Scientist: The target is the rRNA maturation RNase YbeY from the Microgenomates group, possibly only one domain of it.
Target sequence: MVKYKTGDVGGRVFEVWLGDEKEMRELGKKWMKDDEFHEVISFPLDEIGPGPDGVWRLGDVVIYKRAKNRDFFIVHGIEHLLGRHHD
Starting binder, a minibinder: SMSREEIREMLFELIQLILDGEGSDEELEERAREIADAAIENNFYRLLAAFEVFFNMYIEDADEEIAEKYRRILAIFKEFYERSKEEEEEQ

A model of the two together, with the target as the first chain:
Amino acid sequence: MVKYKTGDVGGRVFEVWLGDEKEMRELGKKWMKDDEFHEVISFPLDEIGPGPDGVWRLGDVVIYKRAKNRDFFIVHGIEHLLGRHHD
Amino acid sequence: SMSREEIREMLFELIQLILDGEGSDEELEERAREIADAAIENNFYRLLAAFEVFFNMYIEDADEEIAEKYRRILAIFKEFYERSKEEEEEQ
């Protein structure tokens, strides 16, 4: 799995990773509790402050490396991360 | 009354114009206002926030001409988001 980009929301960092088909299916089975192929999976973190390295993390977005509309899935993943931390 | 998908399509069309060097600054900014208005009108505030985060990811690495256009659009999205929140709280 390869790191693609890093972004932030108010100083809270998130990372975007690219996974192959096997990696996406393994993540889908473990975290989505289904056997479907997911082209994007988001992992929000509930950290209340910076970790030991001084970085406050929002979560991760993992995208299938051969997805045809990668930017579309990035926006969708960011929307999901924001939804876990708003309300 | 637009869907989230239709609004995202408007955003990626705008990005394509910027990358192709097409459209005046005024036309690009008007498109950005249309996108923000559509998002707010349909209560898709989280989507608009996601657009802002998305542009911030690419500004540092973009050519300065493109980065300047992204900053203008980002400012428009932020302004519209904050204005809509103030109106919501005004009651």
Every structure and every change in binding discussed here is a computational model's prediction, not a laboratory observation.
The first mutant combines R4F, A50Q and D61Q. In the starting design, binder Arg4, on helix 1, forms a salt bridge with the target's Glu79. Ala50, on helix 3, packs against the target's Ile78 and Glu79, and Asp61, near the end of helix 3, pairs with the target's Lys5. What happens?

Colleague: The mutant is predicted to bind more weakly than the starting design, which stays the current lead. The model can't place the three new side chains with confidence, so there are no new contacts to read. One likely factor is charge: R4F and D61Q each remove a partner from a salt bridge. The swaps came together, so the blame can't be divided.

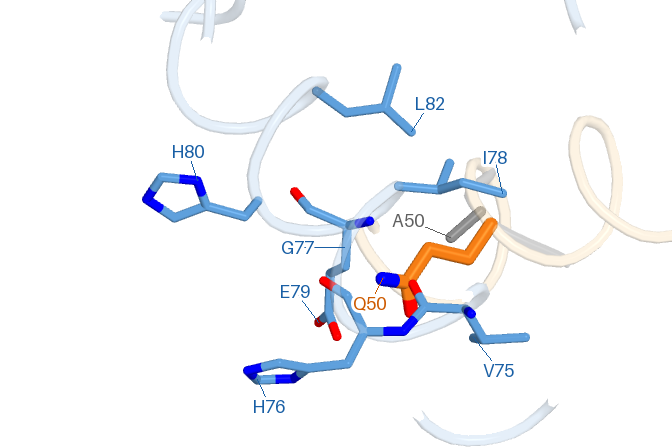
A50Q laid onto the earlier design's pose, with the old side chain in gray, the new one in orange and target residues including Ile78 and Glu79 in blue. Here and below, any dashes link polar atoms that lie close in one sampled model; the discussion ignores those that don't recur across predictions.

Scientist: Next, R8L with L28H. Binder Arg8, on helix 1, packs on the target's Phe72 and forms a salt bridge with its Glu79. Leu28, on helix 2, has no steady contact with the target.

Colleague: This pair is predicted to improve binding, and both swaps are carried forward. Leu8 gives up the salt bridge but now packs on the target's Phe72 and Val75. An uncharged, greasy side chain probably suits those two neighbors better than arginine does. His28 still touches nothing steadily, so its share is unknown.

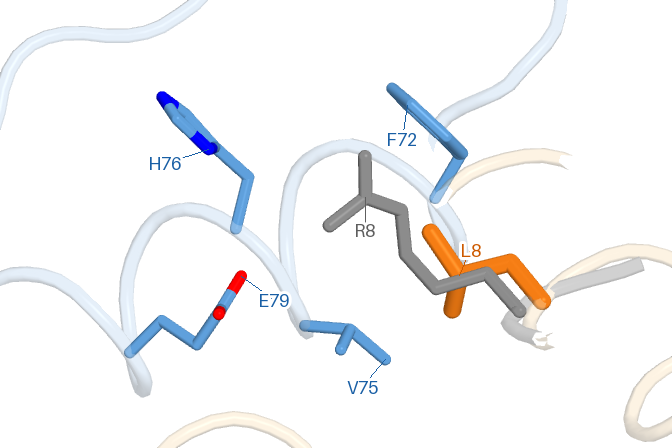
R8L beside the target's Phe72, Val75 and Glu79.

Scientist: R4H on its own, then. Arg4 still holds its salt bridge to the target's Glu79.

Colleague: The modelled interface improves, and His4 joins the current lead. It hydrogen-bonds to Glu79 and also packs against it. Histidine may do well here because it is polar enough to bond and flat enough to pack. With only one swap, the predicted gain belongs to position 4.

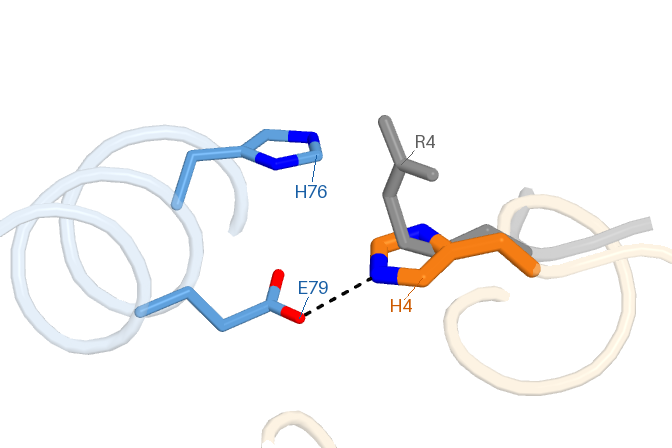
R4H beside the target's Glu79 and His76.

Scientist: Now L8Q plus L47V. Leu8 packs on the target's Phe72 and Val75, while Leu47, on helix 3, packs on its Glu79.

Colleague: Together they are predicted to be severely damaging, so the current lead keeps both leucines. The side chain of Gln8 hydrogen-bonds to the backbone of the target's Phe72 and still packs on that residue, but contact with Val75 is gone. Val47 only grazes Glu79, and binder Tyr58 loses its hydrogen bond to the target's Asp71. The likely problem is less nonpolar contact, which one new hydrogen bond doesn't repay.

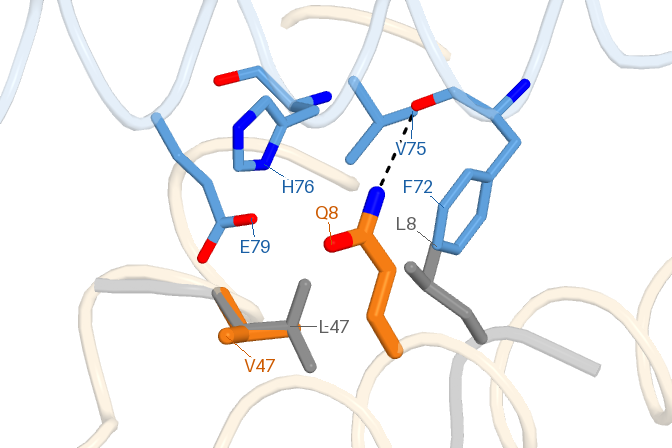
L8Q and L47V near the target's Phe72, Val75 and Glu79.

Scientist: A mutant with four swaps: F12Y, R46Q, A50F and F54R. Binder Phe12, on helix 1, packs on the target's Asp71, Phe72 and Val75. On helix 3, Arg46 lies against the target's Glu79, Leu82 and Gly83, Ala50 against Ile78 and Glu79, and Phe54 against Asp71, Ile74 and Val75.

Colleague: It is predicted to bind far more weakly, and none of the four is kept. The model finds no trustworthy placement for the new side chains. F54R is a plausible contributor, since it puts a charge where a ring had nonpolar company, but four simultaneous swaps can't be untangled.

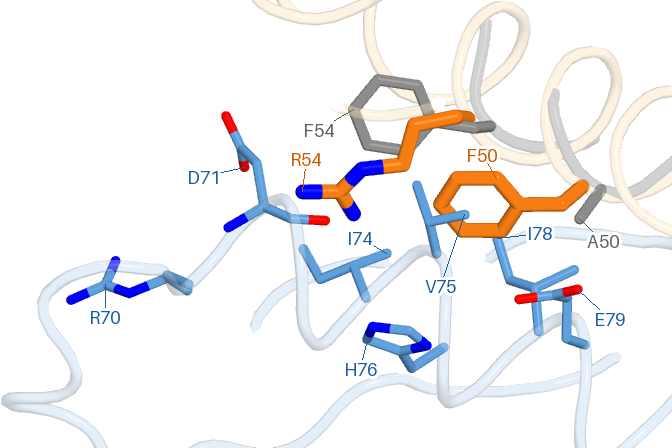
F54R and A50F laid onto the earlier design's pose, near the target's Asp71, Ile74, Val75 and Ile78.

Scientist: F12K, R46Q and F54M? The three old residues make the same contacts as before.

Colleague: The modelled interface deteriorates badly, and the current lead is unchanged. Again the new side chains have no reliable position. Both aromatic rings are gone and Lys12 adds a charge beside the target's Phe72 and Val75, which probably hurts. How much each swap matters stays open.

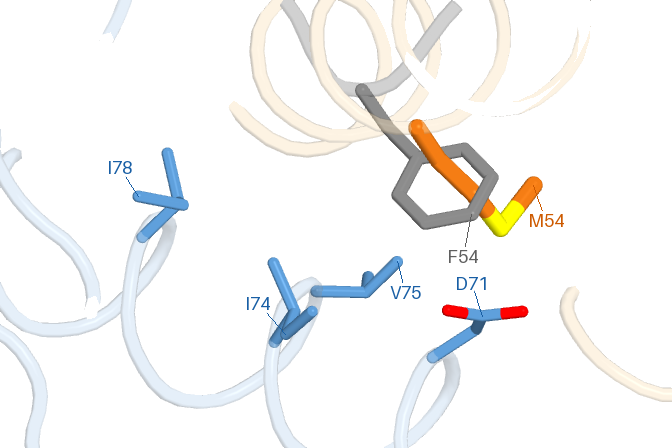
F54M near the target's Asp71, Ile74, Val75 and Ile78.

Scientist: And L8R, F12R and M57K? Leu8 and Phe12 cover the target's Phe72 and Val75, with Phe12 also on Asp71. Met57, on helix 3, packs on the target's Lys5, Thr6, Gly7 and Phe14.

Colleague: That mutant is predicted to impair binding heavily, so all three original residues stay. No new contact can be assigned with confidence. The three swaps add three positive charges to largely nonpolar surroundings, and Lys57 would also sit near the target's Lys5, a like charge. That is a reasonable explanation for the set, not for any one member.

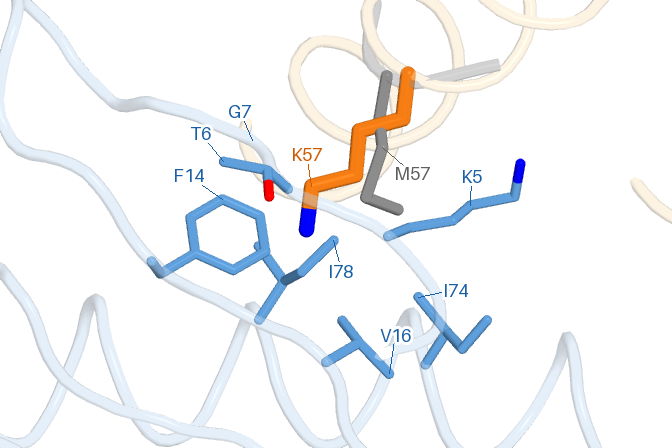
M57K laid onto the earlier design's pose, near the target's Lys5, Thr6, Gly7 and Phe14.

Scientist: A single swap now, A50V. Ala50 packs on the target's Ile78 and Glu79.

Colleague: Alone, it is predicted to diminish binding, so the current lead keeps Ala50. Val50 holds both old contacts and adds the target's Val75. Elsewhere, though, binder Glu9 comes off Phe72, Phe12 comes off Val75 and Arg46 comes off Glu79. The extra bulk may shift the binder slightly, costing more than it brings.

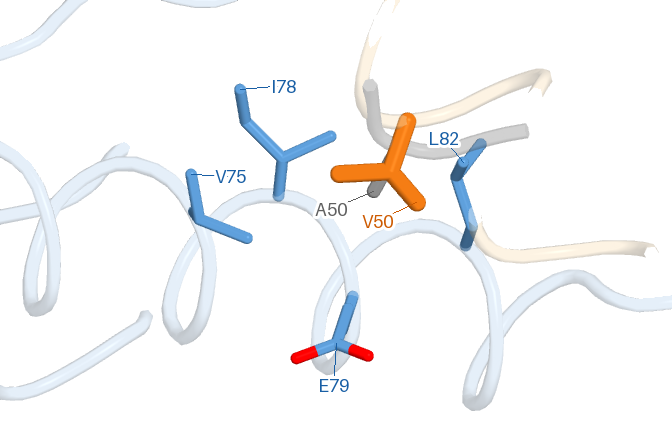
A50V near the target's Val75, Ile78 and Glu79.

Scientist: M57L, Y58K and I73V. Met57 touches the target's Lys5, Thr6, Gly7 and Phe14. Tyr58 packs on Lys5 and hydrogen-bonds to Asp71. Ile73, on helix 4, has no steady target contact.

Colleague: The trio is predicted to boost binding, and all three swaps enter the current lead. Leu57 keeps only Phe14, and Lys58 trades the tyrosine's contacts for a salt bridge with the target's Asp71. Glu9 loses Phe72 and Phe12 loses Val75, so the gain isn't a matter of more contacts. The new pairing of opposite charges is the likeliest help, though it isn't isolated. Val73 still touches nothing steadily.

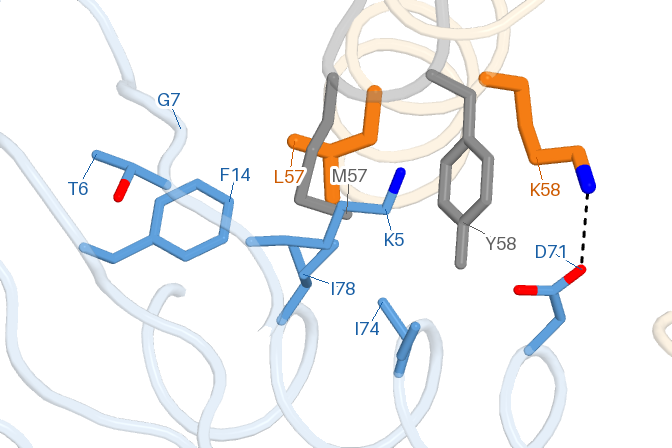
M57L and Y58K near the target's Lys5, Phe14 and Asp71.

Scientist: F12Q with L57I? Phe12 now packs on the target's Asp71 and Phe72, and Leu57 on its Phe14.

Colleague: Predicted binding drops sharply, and neither swap is kept. Gln12 hydrogen-bonds to the target's Asn69 and still packs on Phe72, while Ile57 touches both Lys5 and Phe14. Since position 57 keeps its contacts, the loss of the aromatic ring at 12 is the more natural suspect, but the pair was never split.

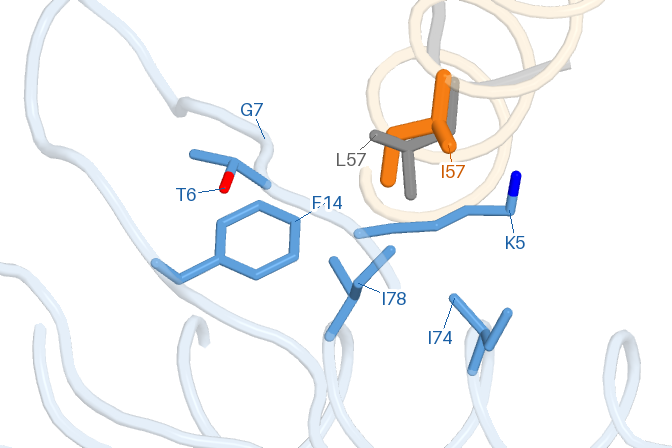
L57I near the target's Lys5 and Phe14.

Scientist: F12V and A50P. Phe12 still covers Asp71 and Phe72, and Ala50 still packs on Ile78 and Glu79.

Colleague: The mutant is predicted to be damaging, though less drastically than the last one, and the current lead stands. Val12 packs on the target's Asn69 and Phe72, and Pro50 on Glu79 and Leu82. Binder Leu11 gains Val75, while Leu8 loses His76 and Arg46 loses Gly83. Proline fits poorly inside a helix, which may matter here alongside the smaller side chain at 12.

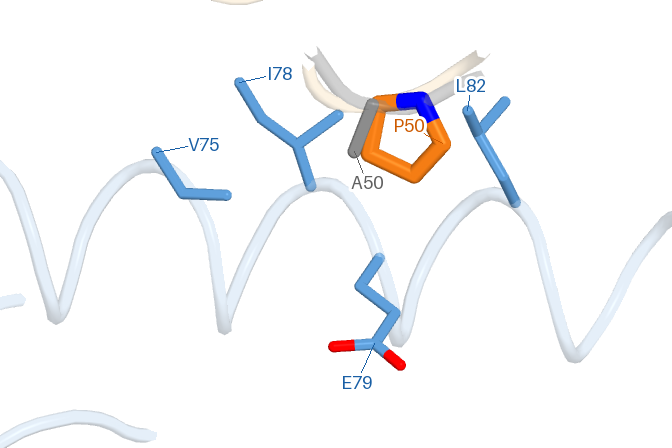
A50P near the target's Ile78, Glu79 and Leu82.

Scientist: F54I and K58P, both on helix 3. Phe54 packs on the target's Asp71, Ile74 and Val75, and Lys58 has its salt bridge to Asp71.

Colleague: The pair is predicted to bind much more weakly, so both originals remain. Neither new side chain can be placed confidently. K58P removes a charge pair and puts a proline in a helix, so it is an easy suspect, but F54I could contribute too.

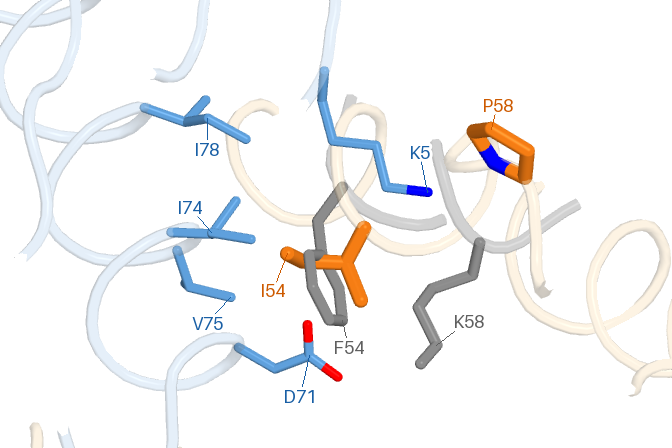
F54I and K58P laid onto the earlier design's pose, near the target's Asp71, Ile74 and Val75.

Scientist: E5Y, A50T and F54Y. Glu5, on helix 1, has no steady target contact, and Ala50 and Phe54 sit as before.

Colleague: A large predicted loss, and nothing is carried forward. The new contacts look generous: Tyr5 packs on the target's Phe72, Thr50 on Val75, Ile78 and Glu79, and Tyr54 on Asp71, Ile74, Val75 and Ile78, with a hydrogen bond to Asp71. Phe12 even regains Val75. Against that, Arg46 loses Gly83 and Leu47 loses Glu79. Those two losses hardly account for so large a drop, so the contacts leave it unexplained.

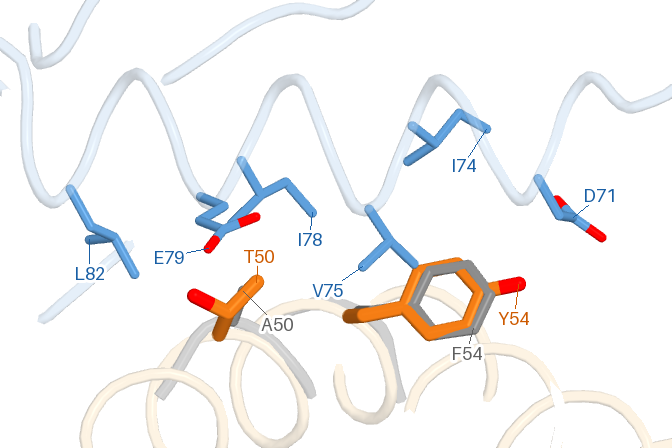
F54Y and A50T near the target's Asp71, Ile74, Val75 and Ile78.

Scientist: Four swaps: I15L, R46N, E52R and V53A. Ile15, on helix 1, and Glu52, on helix 3, have no steady target contact. Arg46 packs on the target's Gly83, and Val53, on helix 3, on its Val9, Phe14 and Ile78.

Colleague: This mutant is predicted to be advantageous, and all four swaps are adopted. The side chain of Asn46 hydrogen-bonds to the backbone of the target's Leu82 and packs on that residue. Ala53 keeps Phe14 and Ile78 but gives up Val9. Leu15 merely brushes Asp71, and Arg52 touches nothing steadily. Asn46 offers the clearest new contact, but nothing proves that it drives the gain.

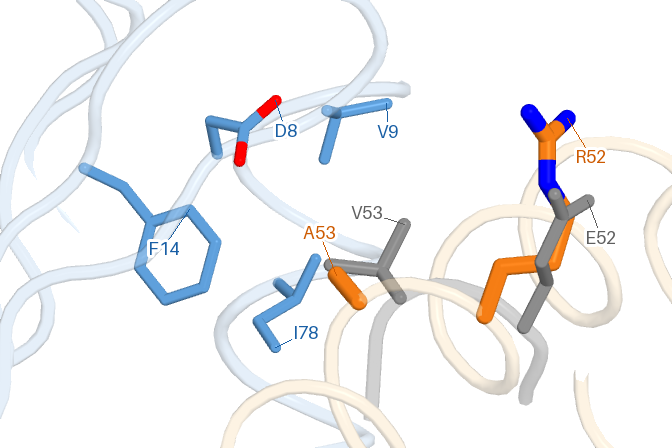
V53A and E52R near the target's Val9, Phe14 and Ile78.

Scientist: L15Y, N46T and E60D. Leu15 brushes Asp71, Asn46 holds Leu82, and Glu60, near the end of helix 3, lightly touches the target's Lys5 and Thr6.

Colleague: The swaps are predicted to be tolerated, with binding essentially unchanged, so the current lead stays as it was. Tyr15 still only brushes Asp71, Thr46 grazes Glu79 and Leu82 without the hydrogen bond, and Asp60 skims Lys5. Perhaps the Asn46 bond is worth little, or another swap offsets its loss.

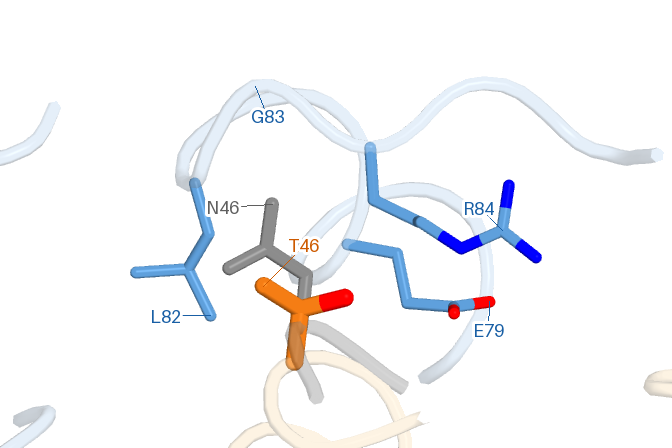
N46T near the target's Glu79, Leu82 and Gly83.

Scientist: F12L, L15Q, A53F and E60Q. Phe12 packs on Asp71 and Phe72, Leu15 grazes Asp71, Ala53 packs on Phe14 and Ile78, and Glu60 lightly touches Lys5 and Thr6.

Colleague: No real change is predicted, and none of the four is adopted. Leu12 keeps both of the old contacts, and Gln15 still grazes Asp71. Phe53 spreads over the target's Val9, Arg12, Phe14, Leu58, Ile78 and Leu82, and the side chain of Gln60 hydrogen-bonds to the backbone of Thr6. Binder Glu5 gains Phe72, Arg52 gains Val9, and Asn56 bonds to the backbone of Asp8, while Asn46 lets go of Leu82. So many added contacts without a predicted benefit is something the contacts themselves don't explain.

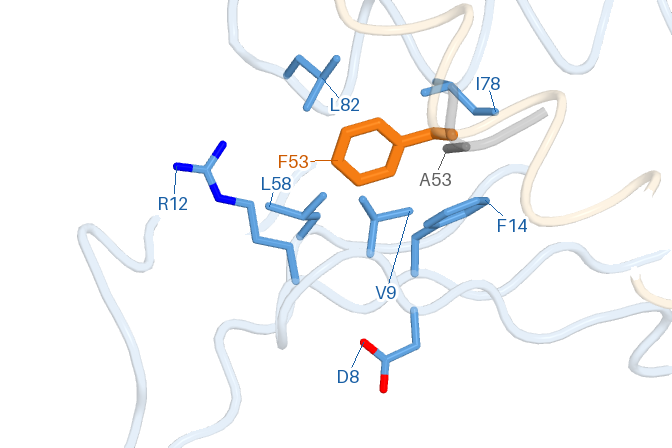
A53F near the target's Val9, Arg12, Phe14, Leu58, Ile78 and Leu82.

Scientist: A50V again, now with E60Q and L74A. Ala50 packs on Ile78 and Glu79, Glu60 lightly touches Lys5 and Thr6, and Leu74, on helix 4, has no steady target contact.

Colleague: This time the modelled interface improves, and all three swaps are taken up. Val50 packs on Val75, Ile78 and Glu79. The side chain of Gln60 hydrogen-bonds to the backbone of Thr6, and the backbone of Leu57 bonds to Lys5. Asn46 loses its packing on Leu82, and Ala74 touches nothing steadily. A50V looked harmful alone in an earlier lead, so its value probably depends on the residues around it.

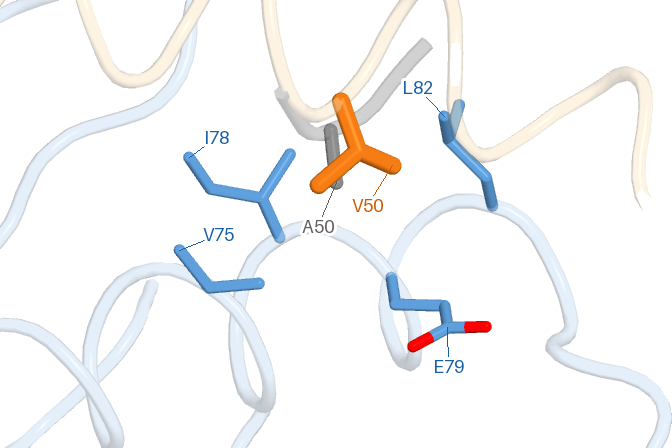
A50V near the target's Val75, Ile78 and Glu79.

Scientist: Which design is the overall best, and what does it look like?

Colleague: This last mutant is. It is predicted to bind far more tightly than the starting design, with a confidently modelled interface.
Final binder: SMSHEEILEMLFELLQLILDGEGSDEEHEERAREIADAAIENNFYNLLAVFRAFFNLKIQDADEEIAEKYRRVAAIFKEFYERSKEEEEEQ
It carries R4H, R8L, I15L, L28H, R46N, A50V, E52R, V53A, M57L, Y58K, E60Q, I73V and L74A.

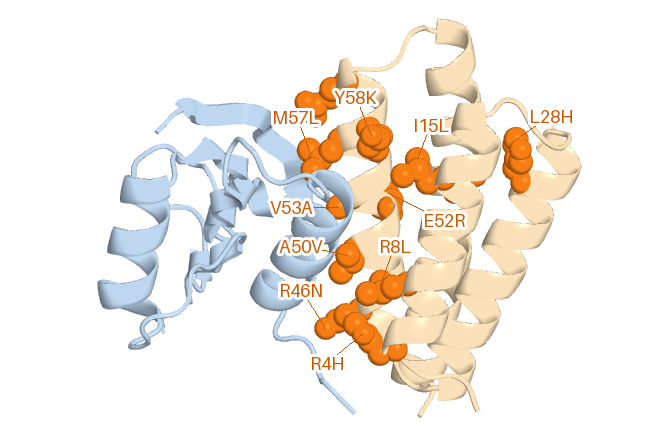
The whole final complex, with the target in pale blue, the binder in pale orange and the side chains that differ from the start as orange spheres.

Scientist: So what does this target want from a binder?

Colleague: The predictions favor a nonpolar center with polar contacts around it. Phe12 and Phe54 cover the target's Asp71, Phe72, Ile74 and Val75. At 12, leucine is tolerated in one mixed set, while valine, tyrosine, glutamine, lysine and arginine all appear in losing ones. At 54, every replacement tried, even tyrosine, belongs to a strongly losing set, so keeping phenylalanine is the safer choice. Leucine is favored at 8, and also at 47, where the evidence is one mixed mutant.

Scientist: And the rest of helix 3?

Colleague: Position 50 faces Ile78 and Glu79 and seems to want a small side chain: alanine, or valine in the right surroundings. Position 53 accepts alanine, and phenylalanine brings no predicted gain. Leucine serves at 57, next to Phe14, whereas lysine and isoleucine there both sit in losing sets.

Scientist: Where does polarity belong?

Colleague: At the edges, matched to a partner. His4 meets Glu79, Lys58 pairs with Asp71, Asp61 pairs with Lys5 and bonds to Tyr4, and Gln60 reaches the backbone of Thr6. Position 46 looks forgiving between asparagine and threonine. What the predictions advise against is charge placed in the nonpolar center and proline within helix 3, though those swaps always had company. Nor do extra contacts guarantee a better prediction.